# Side-chain substitutions in a nanobody against an HMG box protein

The target is an HMG box domain-containing protein from Oikopleura dioica.

Target sequence: MGRAKKDPNAPKRPQTAFFLFAADNRADAKKCLPEGSRVSEVAKKLGVMWKEVDAKTKEKYQSQAEENKAKYAEEMEAYRNSQAVTANDSE

Starting nanobody, numbered sequentially along the chain: QVQLVESGGGLVQAGGSLRLSCAASGITFSKITLAWYRQDPGKQRALVARISINGNAVYDDSVKGRFTISRDNAKNTVHLQMNSLKPEDTAVYYCNALDLSIIRFYWGQGTQVTVSS

Backbone model:
């Protein structure tokens, strides 16, 4: 099954609110689990923690994710403009 | 079809006020972040203010305390209250919407703000 080749110069897609939360809370999740717990068990614990996090903290991560999406949209516009200039030069 | 239509720009003396308005249609308002950008000749558009879906606002440092962004989800509008205007605020101001589900910008046509000394 073929896949479109990703341009390594393209802007990187922004992380979700959960992924931002997980990055901040991975160490705490690991402390709730036995030593040597598998990555999948840590991810499950983080999922439970995310479901139970207070609304203010969840809003914080959701707002951070919104700002990252805005930055990505700005970067994509700049990237597409640079692609258009390169294409014109090739003609 | 998404449309953003700005109004409220014009000529004003330094120290005066303007209120910019932007009416949005063809887009689900609960899924968008709204913003105002400015553009000076020969420069890229620069963020002036952004308001999240939850109503939290961020501002460029040069306008903090003078400008207030607000959104009215019932009327599908975003506003920029511009107080204590300075000649340096002269620019074309653009309404911007970010659709958070597809991560896509939509732009208005822009409205000129001119602040005379």
């Amino acid at each position: 099954m073929g896949r479109a080749k990703k341009d390594p110069n393209a802007p990187k897609r922004p992380q979700t609110a959960f992924f931002l939360f997980a990055a901040d809370n991975r160490a705490d999740a690991k402390k709730c689990l036995p030593e040597g717990s598998r990555v999948s068990e840590v991810a499950k614990k983080l999922g439970v923690m995310w479901k139970e996090v207070d609304a203010k903290t969840k809003e914080k991560y959701q707002s951070q994710a919104e700002e990252n999406k805005a930055k990505y949209a700005e970067e994509m516009e700049a990237y597409r403009n640079s692609q258009a200039v390169t294409a014109n030069d090739s003609e | 079809q998404v449309q953003l239509v700005e109004s409220g720009g014009g000529l004003v003396q330094a120290g005066g006020s303007l209120r910019l308005s932007c009416a949005a249609s063809g887009i689900t308002f609960s899924k968008i972040t709204l913003a105002w950008y400015r553009q000076d000749p020969g420069k890229q558009r620069a963020l002036v203010a952004r308001i999240s879906i939850n109503g939290n606002a961020v501002y460029d440092d040069s306008v903090k305390g003078r400008f207030t962004i607000s959104r009215d989800n019932a009327k599908n509008t975003v506003h920029l209250q511009m107080n204590s205007l300075k000649p340096e605020d002269t620019a074309v101001y653009y309404c911007n919407a970010l659709d958070l589900s597809i991560i896509r910008f939509y732009w208005g046509q822009g409205t000129q703000v001119t602040v005379s000394s």

Every structure and binding outcome here comes from prediction, and none has been measured.

## 1. Phenylalanine in place of Asn54

With phenylalanine in place of Asn54 in CDR2, the nanobody is predicted to outperform the starting design. The asparagine only grazes the target's Glu59, whereas the ring rests against both Glu59 and Gln62. These are polar residues, but their carbon stems offer a surface for a flat ring, which probably explains the gain.

Elsewhere, the binder's Phe105 picks up the target's Ala70, and its Leu100 stops packing against the target's Lys69. This variant becomes the reference, the design on which further substitutions are made and judged.

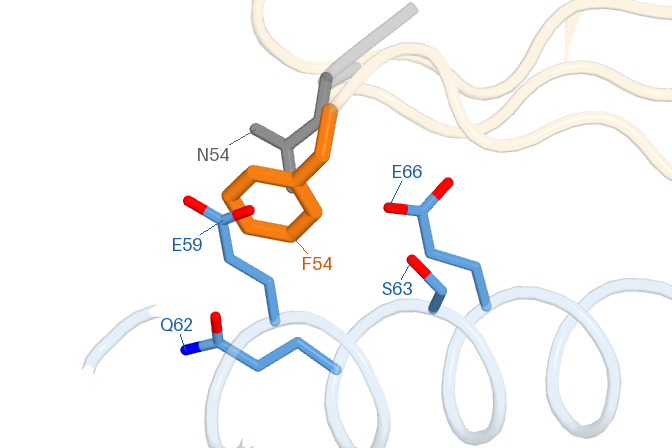
Phenylalanine (new side chain, orange) in place of Asn54 (old, gray), with target residues Glu59, Gln62, Ser63 and Glu66 in blue. These views use one predicted model apiece and draw its polar contacts as dashes; the description keeps to bonds found in a majority of the models.

## 2. Serine in place of Phe54

Serine in place of Phe54 sharply weakens predicted binding. No reliable model of the complex emerges, so there are no new contacts to read. A side chain this short is unlikely to cover the target's Glu59 and Gln62 as the ring does. The reference keeps Phe54.

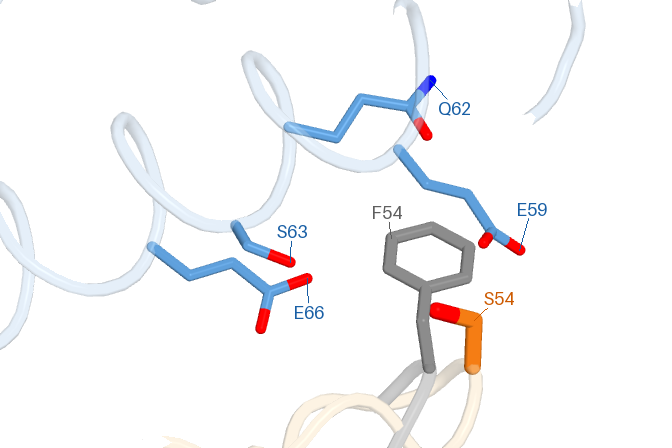
Serine in place of Phe54, beside the target's Glu59, Gln62, Ser63 and Glu66.

## 3. Tyrosine in place of Ile32

The variant with tyrosine in place of Ile32, in CDR1, shows improved binding in the prediction. Neither side chain makes a lasting contact with the target, but the binder's neighboring Thr33 now packs against the target's Glu66. Tyrosine may help by settling the loop, though the contacts do not establish that. Tyr32 joins Phe54 in the reference.

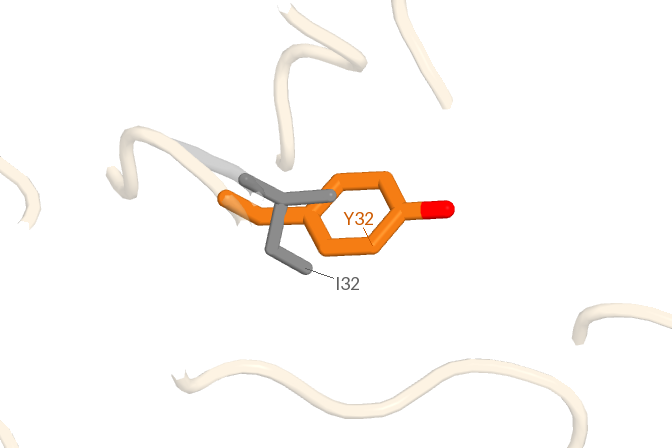
Tyrosine in place of Ile32, with no target residue near enough to be drawn.

## 4. Valine in place of Phe105

Valine in place of Phe105, in CDR3, is computed to be highly unfavorable. In the reference, the ring lies along a target helix, touching Ala70, Ala73, Glu74 and Glu77. Alanines leave a shallow, nonpolar surface that suits a broad side chain. Valine is also hydrophobic but probably too small to span this patch, and the variant cannot be placed on the target with confidence. Phe105 stays.

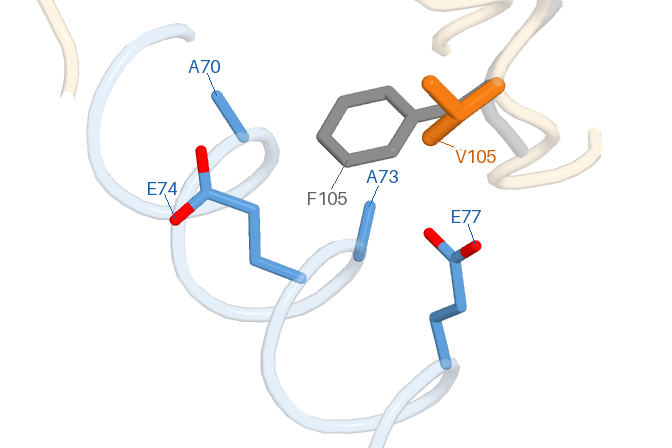
Valine in place of Phe105, near the target's Ala70, Ala73, Glu74 and Glu77.

## 5. Tyrosine in place of Phe105

Tyrosine in place of Phe105 is predicted to fall far short of the reference. It keeps the ring that covers the target's Ala70, Ala73, Glu74 and Glu77 and adds only a hydroxyl, yet the bound arrangement becomes uncertain. Perhaps the hydroxyl has no room, or would be buried without a hydrogen-bond partner. A conservative substitution can still be costly, and this one is dropped.

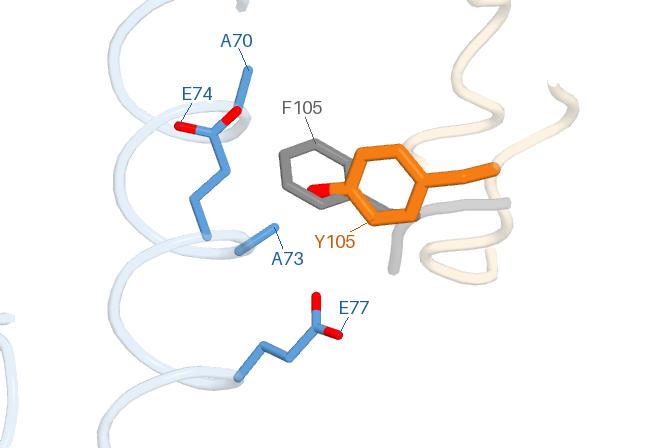
Tyrosine in place of Phe105, with the target's Ala70, Ala73, Glu74 and Glu77.

## 6. Tyrosine in place of Arg50

Putting tyrosine in place of Arg50, in CDR2, greatly weakens modelled binding. Arginine forms salt bridges with the target's Glu67 and Glu74 and packs against Ala70, while tyrosine only leans on Glu67.

The damage also spreads: the binder's Thr33 loses its packing on the target's Glu66, and the binder's Val58 loses the target's Glu67. That suggests the stiff, bulky ring disturbs its neighbors, so the missing salt bridges need not be the cause. The reference is unchanged.

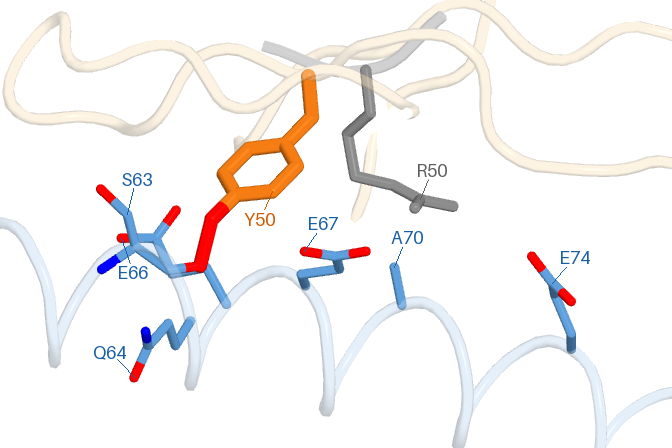
Tyrosine in place of Arg50, among target residues including Glu66, Glu67, Ala70 and Glu74.

## 7. Asparagine in place of Thr33

The variant with asparagine in place of Thr33 shows much lower predicted binding. This CDR1 threonine both hydrogen-bonds to the target's Glu66 and packs against it. Asparagine can donate hydrogen bonds too, but its donor sits farther from the backbone and it lacks threonine's methyl group. With no dependable model of the complex, a geometric mismatch is only an inference. Thr33 is retained.

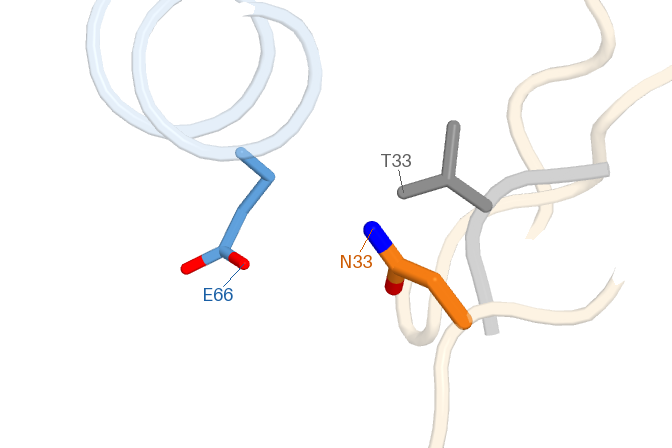
Asparagine in place of Thr33, next to the target's Glu66.

## 8. Isoleucine in place of Leu98

Isoleucine in place of Leu98, in CDR3, is unfavorable in the prediction. Leucine packs against the target's Lys69 and Ala70, but isoleucine reaches only Ala70. Other binder residues slip too: Ile103 loses the target's Lys69, Phe105 loses Ala70, and Trp107 gives up its hydrogen bond to Glu77.

The side chains are isomers, so shape is the likely issue. Branching closer to the backbone may shift how the whole loop sits on the helix. Leu98 stays.

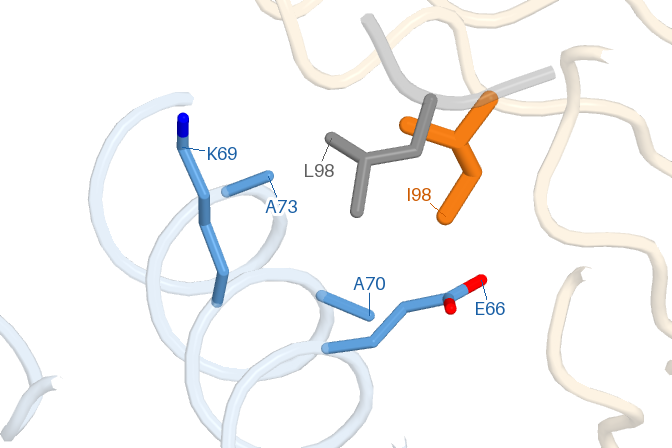
Isoleucine in place of Leu98, facing the target's Glu66, Lys69, Ala70 and Ala73.

## 9. Valine in place of Phe54

With valine in place of Phe54, the design is expected to underperform the reference by a wide margin. Valine still packs against the target's Glu59 but no longer against Gln62. A small hydrophobic group apparently covers too little of this surface, and the substitution is not kept.

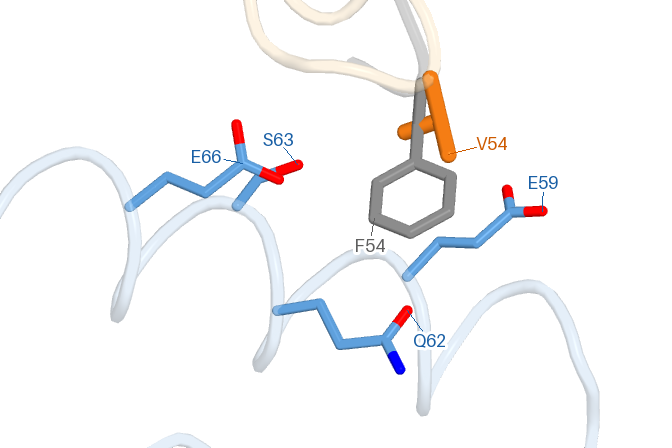
Valine in place of Phe54, alongside the target's Glu59, Gln62, Ser63 and Glu66.

## 10. Phenylalanine in place of Thr33

Phenylalanine in place of Thr33 severely weakens computed binding, and no convincing complex is found. The ring cannot reproduce threonine's hydrogen bond to the target's Glu66, and it needs much more space. Taken with the asparagine result, this suggests that the position calls for a compact side chain with a well-placed hydroxyl. The reference keeps Thr33.

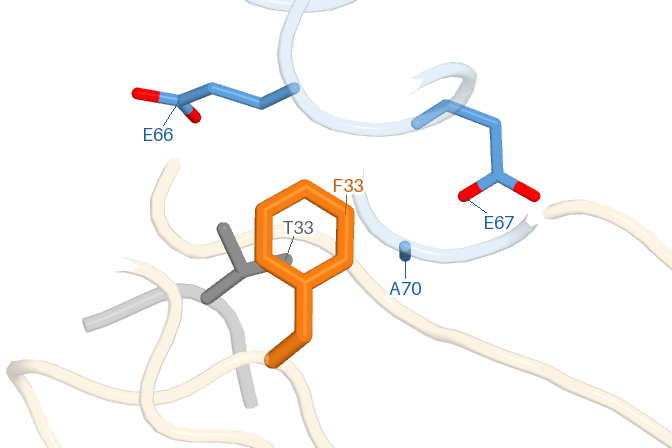
Phenylalanine in place of Thr33, close to the target's Glu66, Glu67 and Ala70.

## 11. Isoleucine in place of Val58

The variant with isoleucine in place of Val58, in CDR2, shows essentially unchanged predicted binding. Both side chains pack against the target's Glu67, and the extra carbon finds no new partner. The position seems to have some spare room, but with nothing gained, Val58 remains.

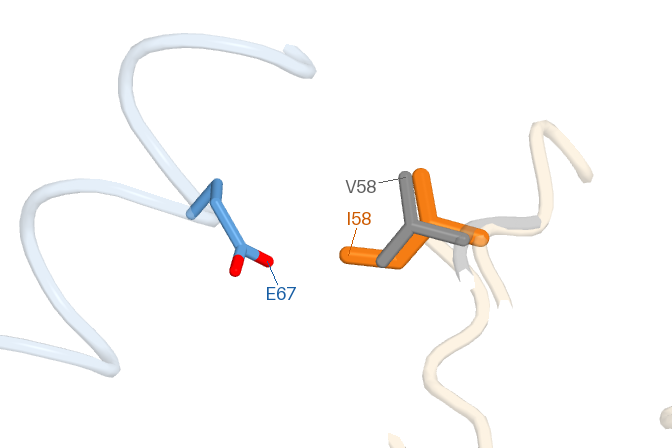
Isoleucine in place of Val58, beside the target's Glu67.

## 12. Lysine in place of Phe105

Lysine in place of Phe105 is predicted to be very unfavorable. It forms a salt bridge with the target's Glu77, but the ring's broad packing along the helix is gone. The binder's Thr33, Tyr37 and Leu98 also lose their packing against the target's Glu66, Glu74 and Lys69, respectively.

An exposed charge pair often yields little, because water solvates both partners well. Here it seems a poor trade for nonpolar coverage, and Phe105 stays.

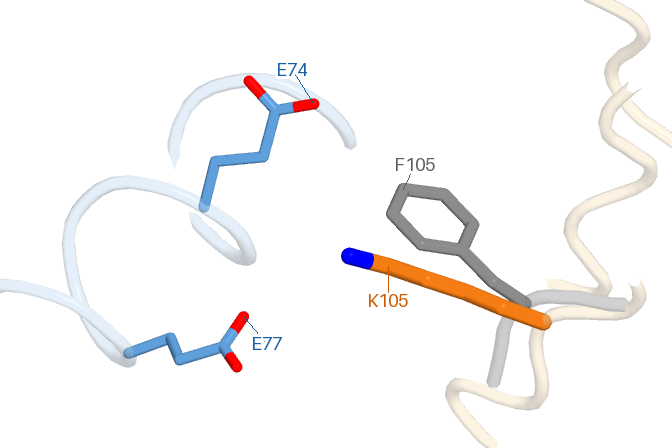
Lysine in place of Phe105, with the earlier binder superimposed on the new pose near the target's Glu74 and Glu77.

## 13. Leucine in place of Phe54

Leucine in place of Phe54 leaves the design far behind the reference in the prediction, without a trustworthy bound structure. Leucine is larger than valine and about as hydrophobic as phenylalanine, but it is branched rather than flat. The target's Glu59 and Gln62 therefore seem to reward the ring's shape and reach, beyond simple greasiness. The reference stands.

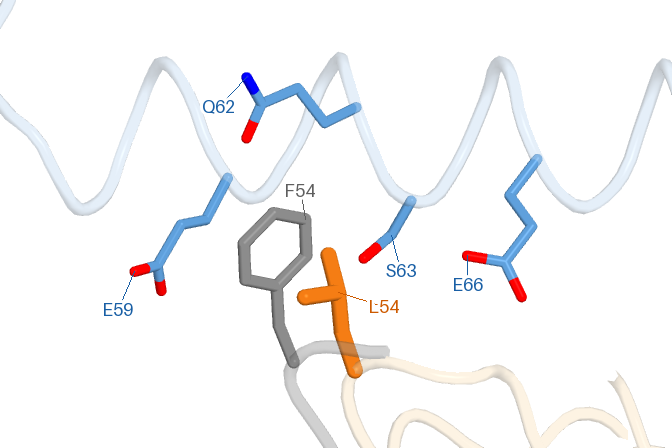
Leucine in place of Phe54, near the target's Glu59, Gln62, Ser63 and Glu66.

## 14. Glutamine in place of Arg50

Glutamine in place of Arg50 markedly weakens predicted binding, and the nanobody's placement becomes unreliable. A neutral amide cannot form arginine's salt bridges with the target's Glu67 and Glu74. It also remains polar, so it may pay a price for leaving water while offering little nonpolar packing in return. The substitution is discarded.

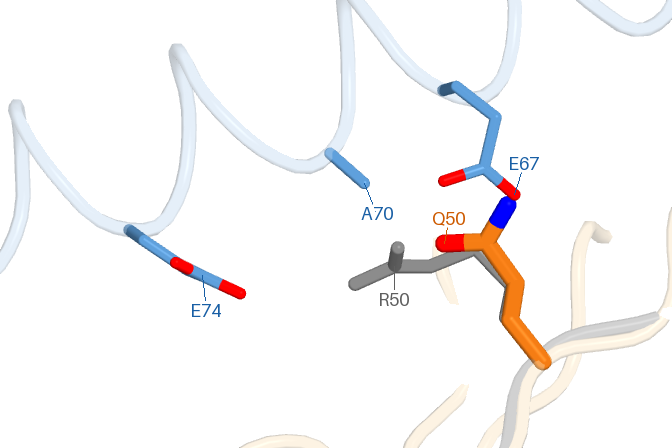
Glutamine in place of Arg50, with the variant overlaid on the earlier design's pose by the target's Glu67, Ala70 and Glu74.

## 15. Lysine in place of Phe54

The variant with lysine in place of Phe54 shows greatly reduced binding in the model. A positive charge could in principle pair with the target's Glu59, but no well-defined complex appears. The thin, flexible chain is probably a poor stand-in for a ring lying across the target's Glu59 and Gln62. Phe54 is kept.

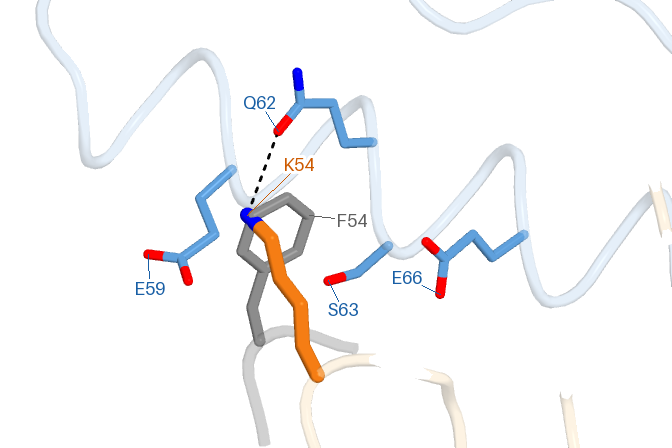
Lysine in place of Phe54, with the target's Glu59, Gln62, Ser63 and Glu66.

## 16. Lysine in place of Leu98

Lysine in place of Leu98 is computed to be strongly unfavorable, and it gives no credible bound structure. The substitution replaces a nonpolar group that packs against the target's Lys69 and Ala70 with a positive charge. Burying that charge, or bringing it near Lys69, could add to the cost of losing leucine's shape. Leu98 remains.

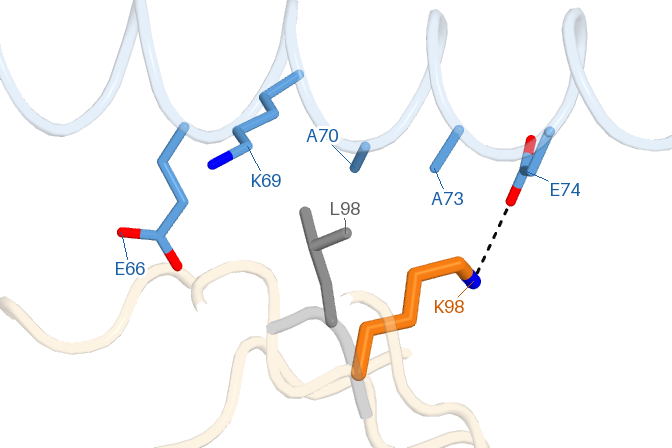
Lysine in place of Leu98, among the target's Glu66, Lys69, Ala70, Ala73 and Glu74.

## 17. Glutamate in place of Phe54

With glutamate in place of Phe54, the design is predicted to do far worse than the reference. Again the complex cannot be modelled with confidence. Repulsion from the target's Glu59 and Glu66 may contribute, but positive and neutral replacements also fare badly, so losing the ring is the simpler explanation. The reference does not change.

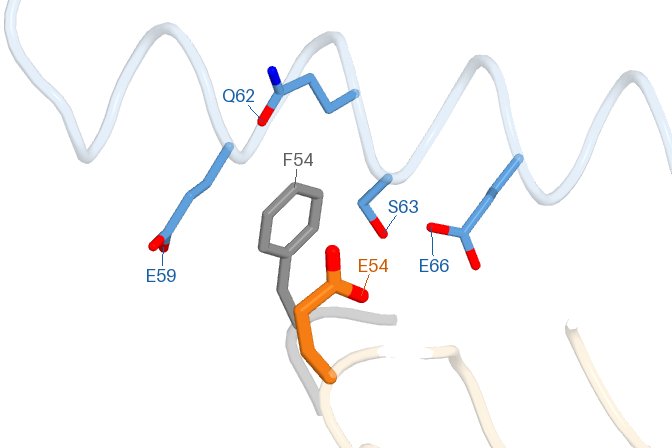
Glutamate in place of Phe54, next to the target's Glu59, Gln62, Ser63 and Glu66.

## 18. Leucine in place of Arg50

Leucine in place of Arg50 strengthens predicted binding. It gives up the salt bridges to the target's Glu67 and Glu74, along with the contact to Ala70, and simply packs against Glu67. The salt bridges are thus dispensable in the model.

Tyrosine also packs against Glu67, but it costs the binder's Thr33 and Val58 their packing, which leucine preserves. The contacts alone do not explain the gain over arginine. Plausibly, a moderately sized nonpolar group fits more easily than tyrosine and is cheaper to bury than arginine or glutamine. Leu50 enters the reference.

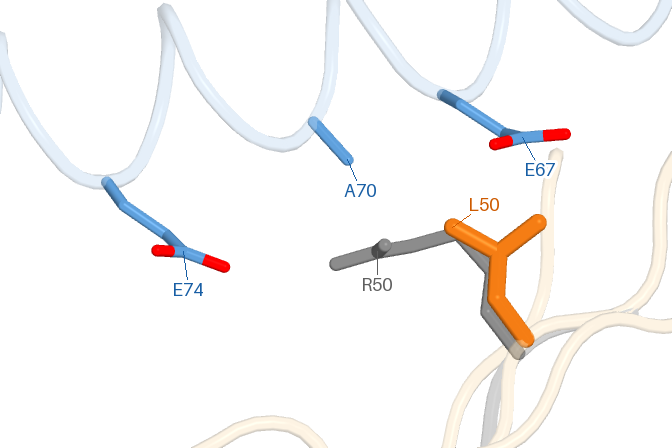
Leucine in place of Arg50, facing the target's Glu67, Ala70 and Glu74.

## The resulting design

The best design carries Tyr32, Leu50 and Phe54. It is predicted to bind far better than the starting nanobody, and its interface is modelled with confidence.

Final sequence: QVQLVESGGGLVQAGGSLRLSCAASGITFSKYTLAWYRQDPGKQRALVALISIFGNAVYDDSVKGRFTISRDNAKNTVHLQMNSLKPEDTAVYYCNALDLSIIRFYWGQGTQVTVSS

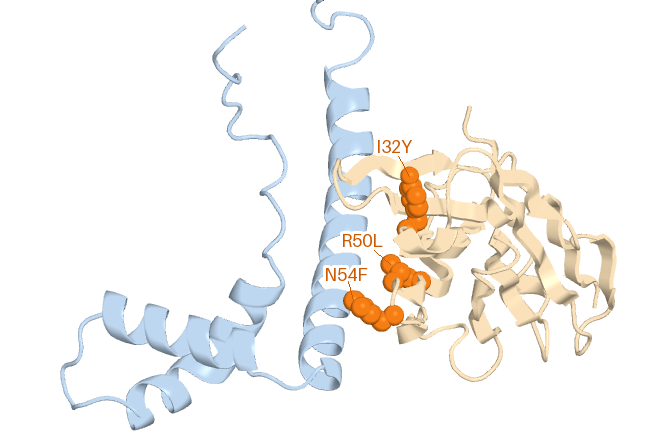
The whole final complex, with the target in pale blue, the binder in pale orange and the side chains that differ from the start as orange spheres.

## What this target wants from a binder

The predictions favor close packing along the target's acidic, helical surface from Glu59 to Arg80. On the binder, they favor phenylalanine at 54, over the target's Glu59 and Gln62, and at 105, over the patch around Ala70 and Ala73. Leucine is preferred at 98, against Lys69 and Ala70, and at 50, against Glu67. Threonine suits position 33, where it hydrogen-bonds to Glu66. Position 58 accepts valine or isoleucine, and tyrosine at 32 appears to help indirectly.

Other modelled contacts go untested by substitution. The binder's Ser52 and Asn56 hydrogen-bond to the target's Ser63, and framework residues Tyr37 and Trp107 do so to Glu74 and Glu77. The binder's Ile53 and Leu100 make backbone hydrogen bonds with Glu66 and Lys69, while its Ile103 packs against the target's Pro14, Lys69, Tyr72 and Ala73. The binder's Arg104 rests against the target's Arg80 despite their like charges.

The predictions argue against shrinking either phenylalanine, adding a hydroxyl at 105, enlarging Thr33, moving the branch at 98, or using tyrosine or glutamine at 50. Despite all the target's glutamates, they also disfavor trading a well-fitted nonpolar side chain for lysine.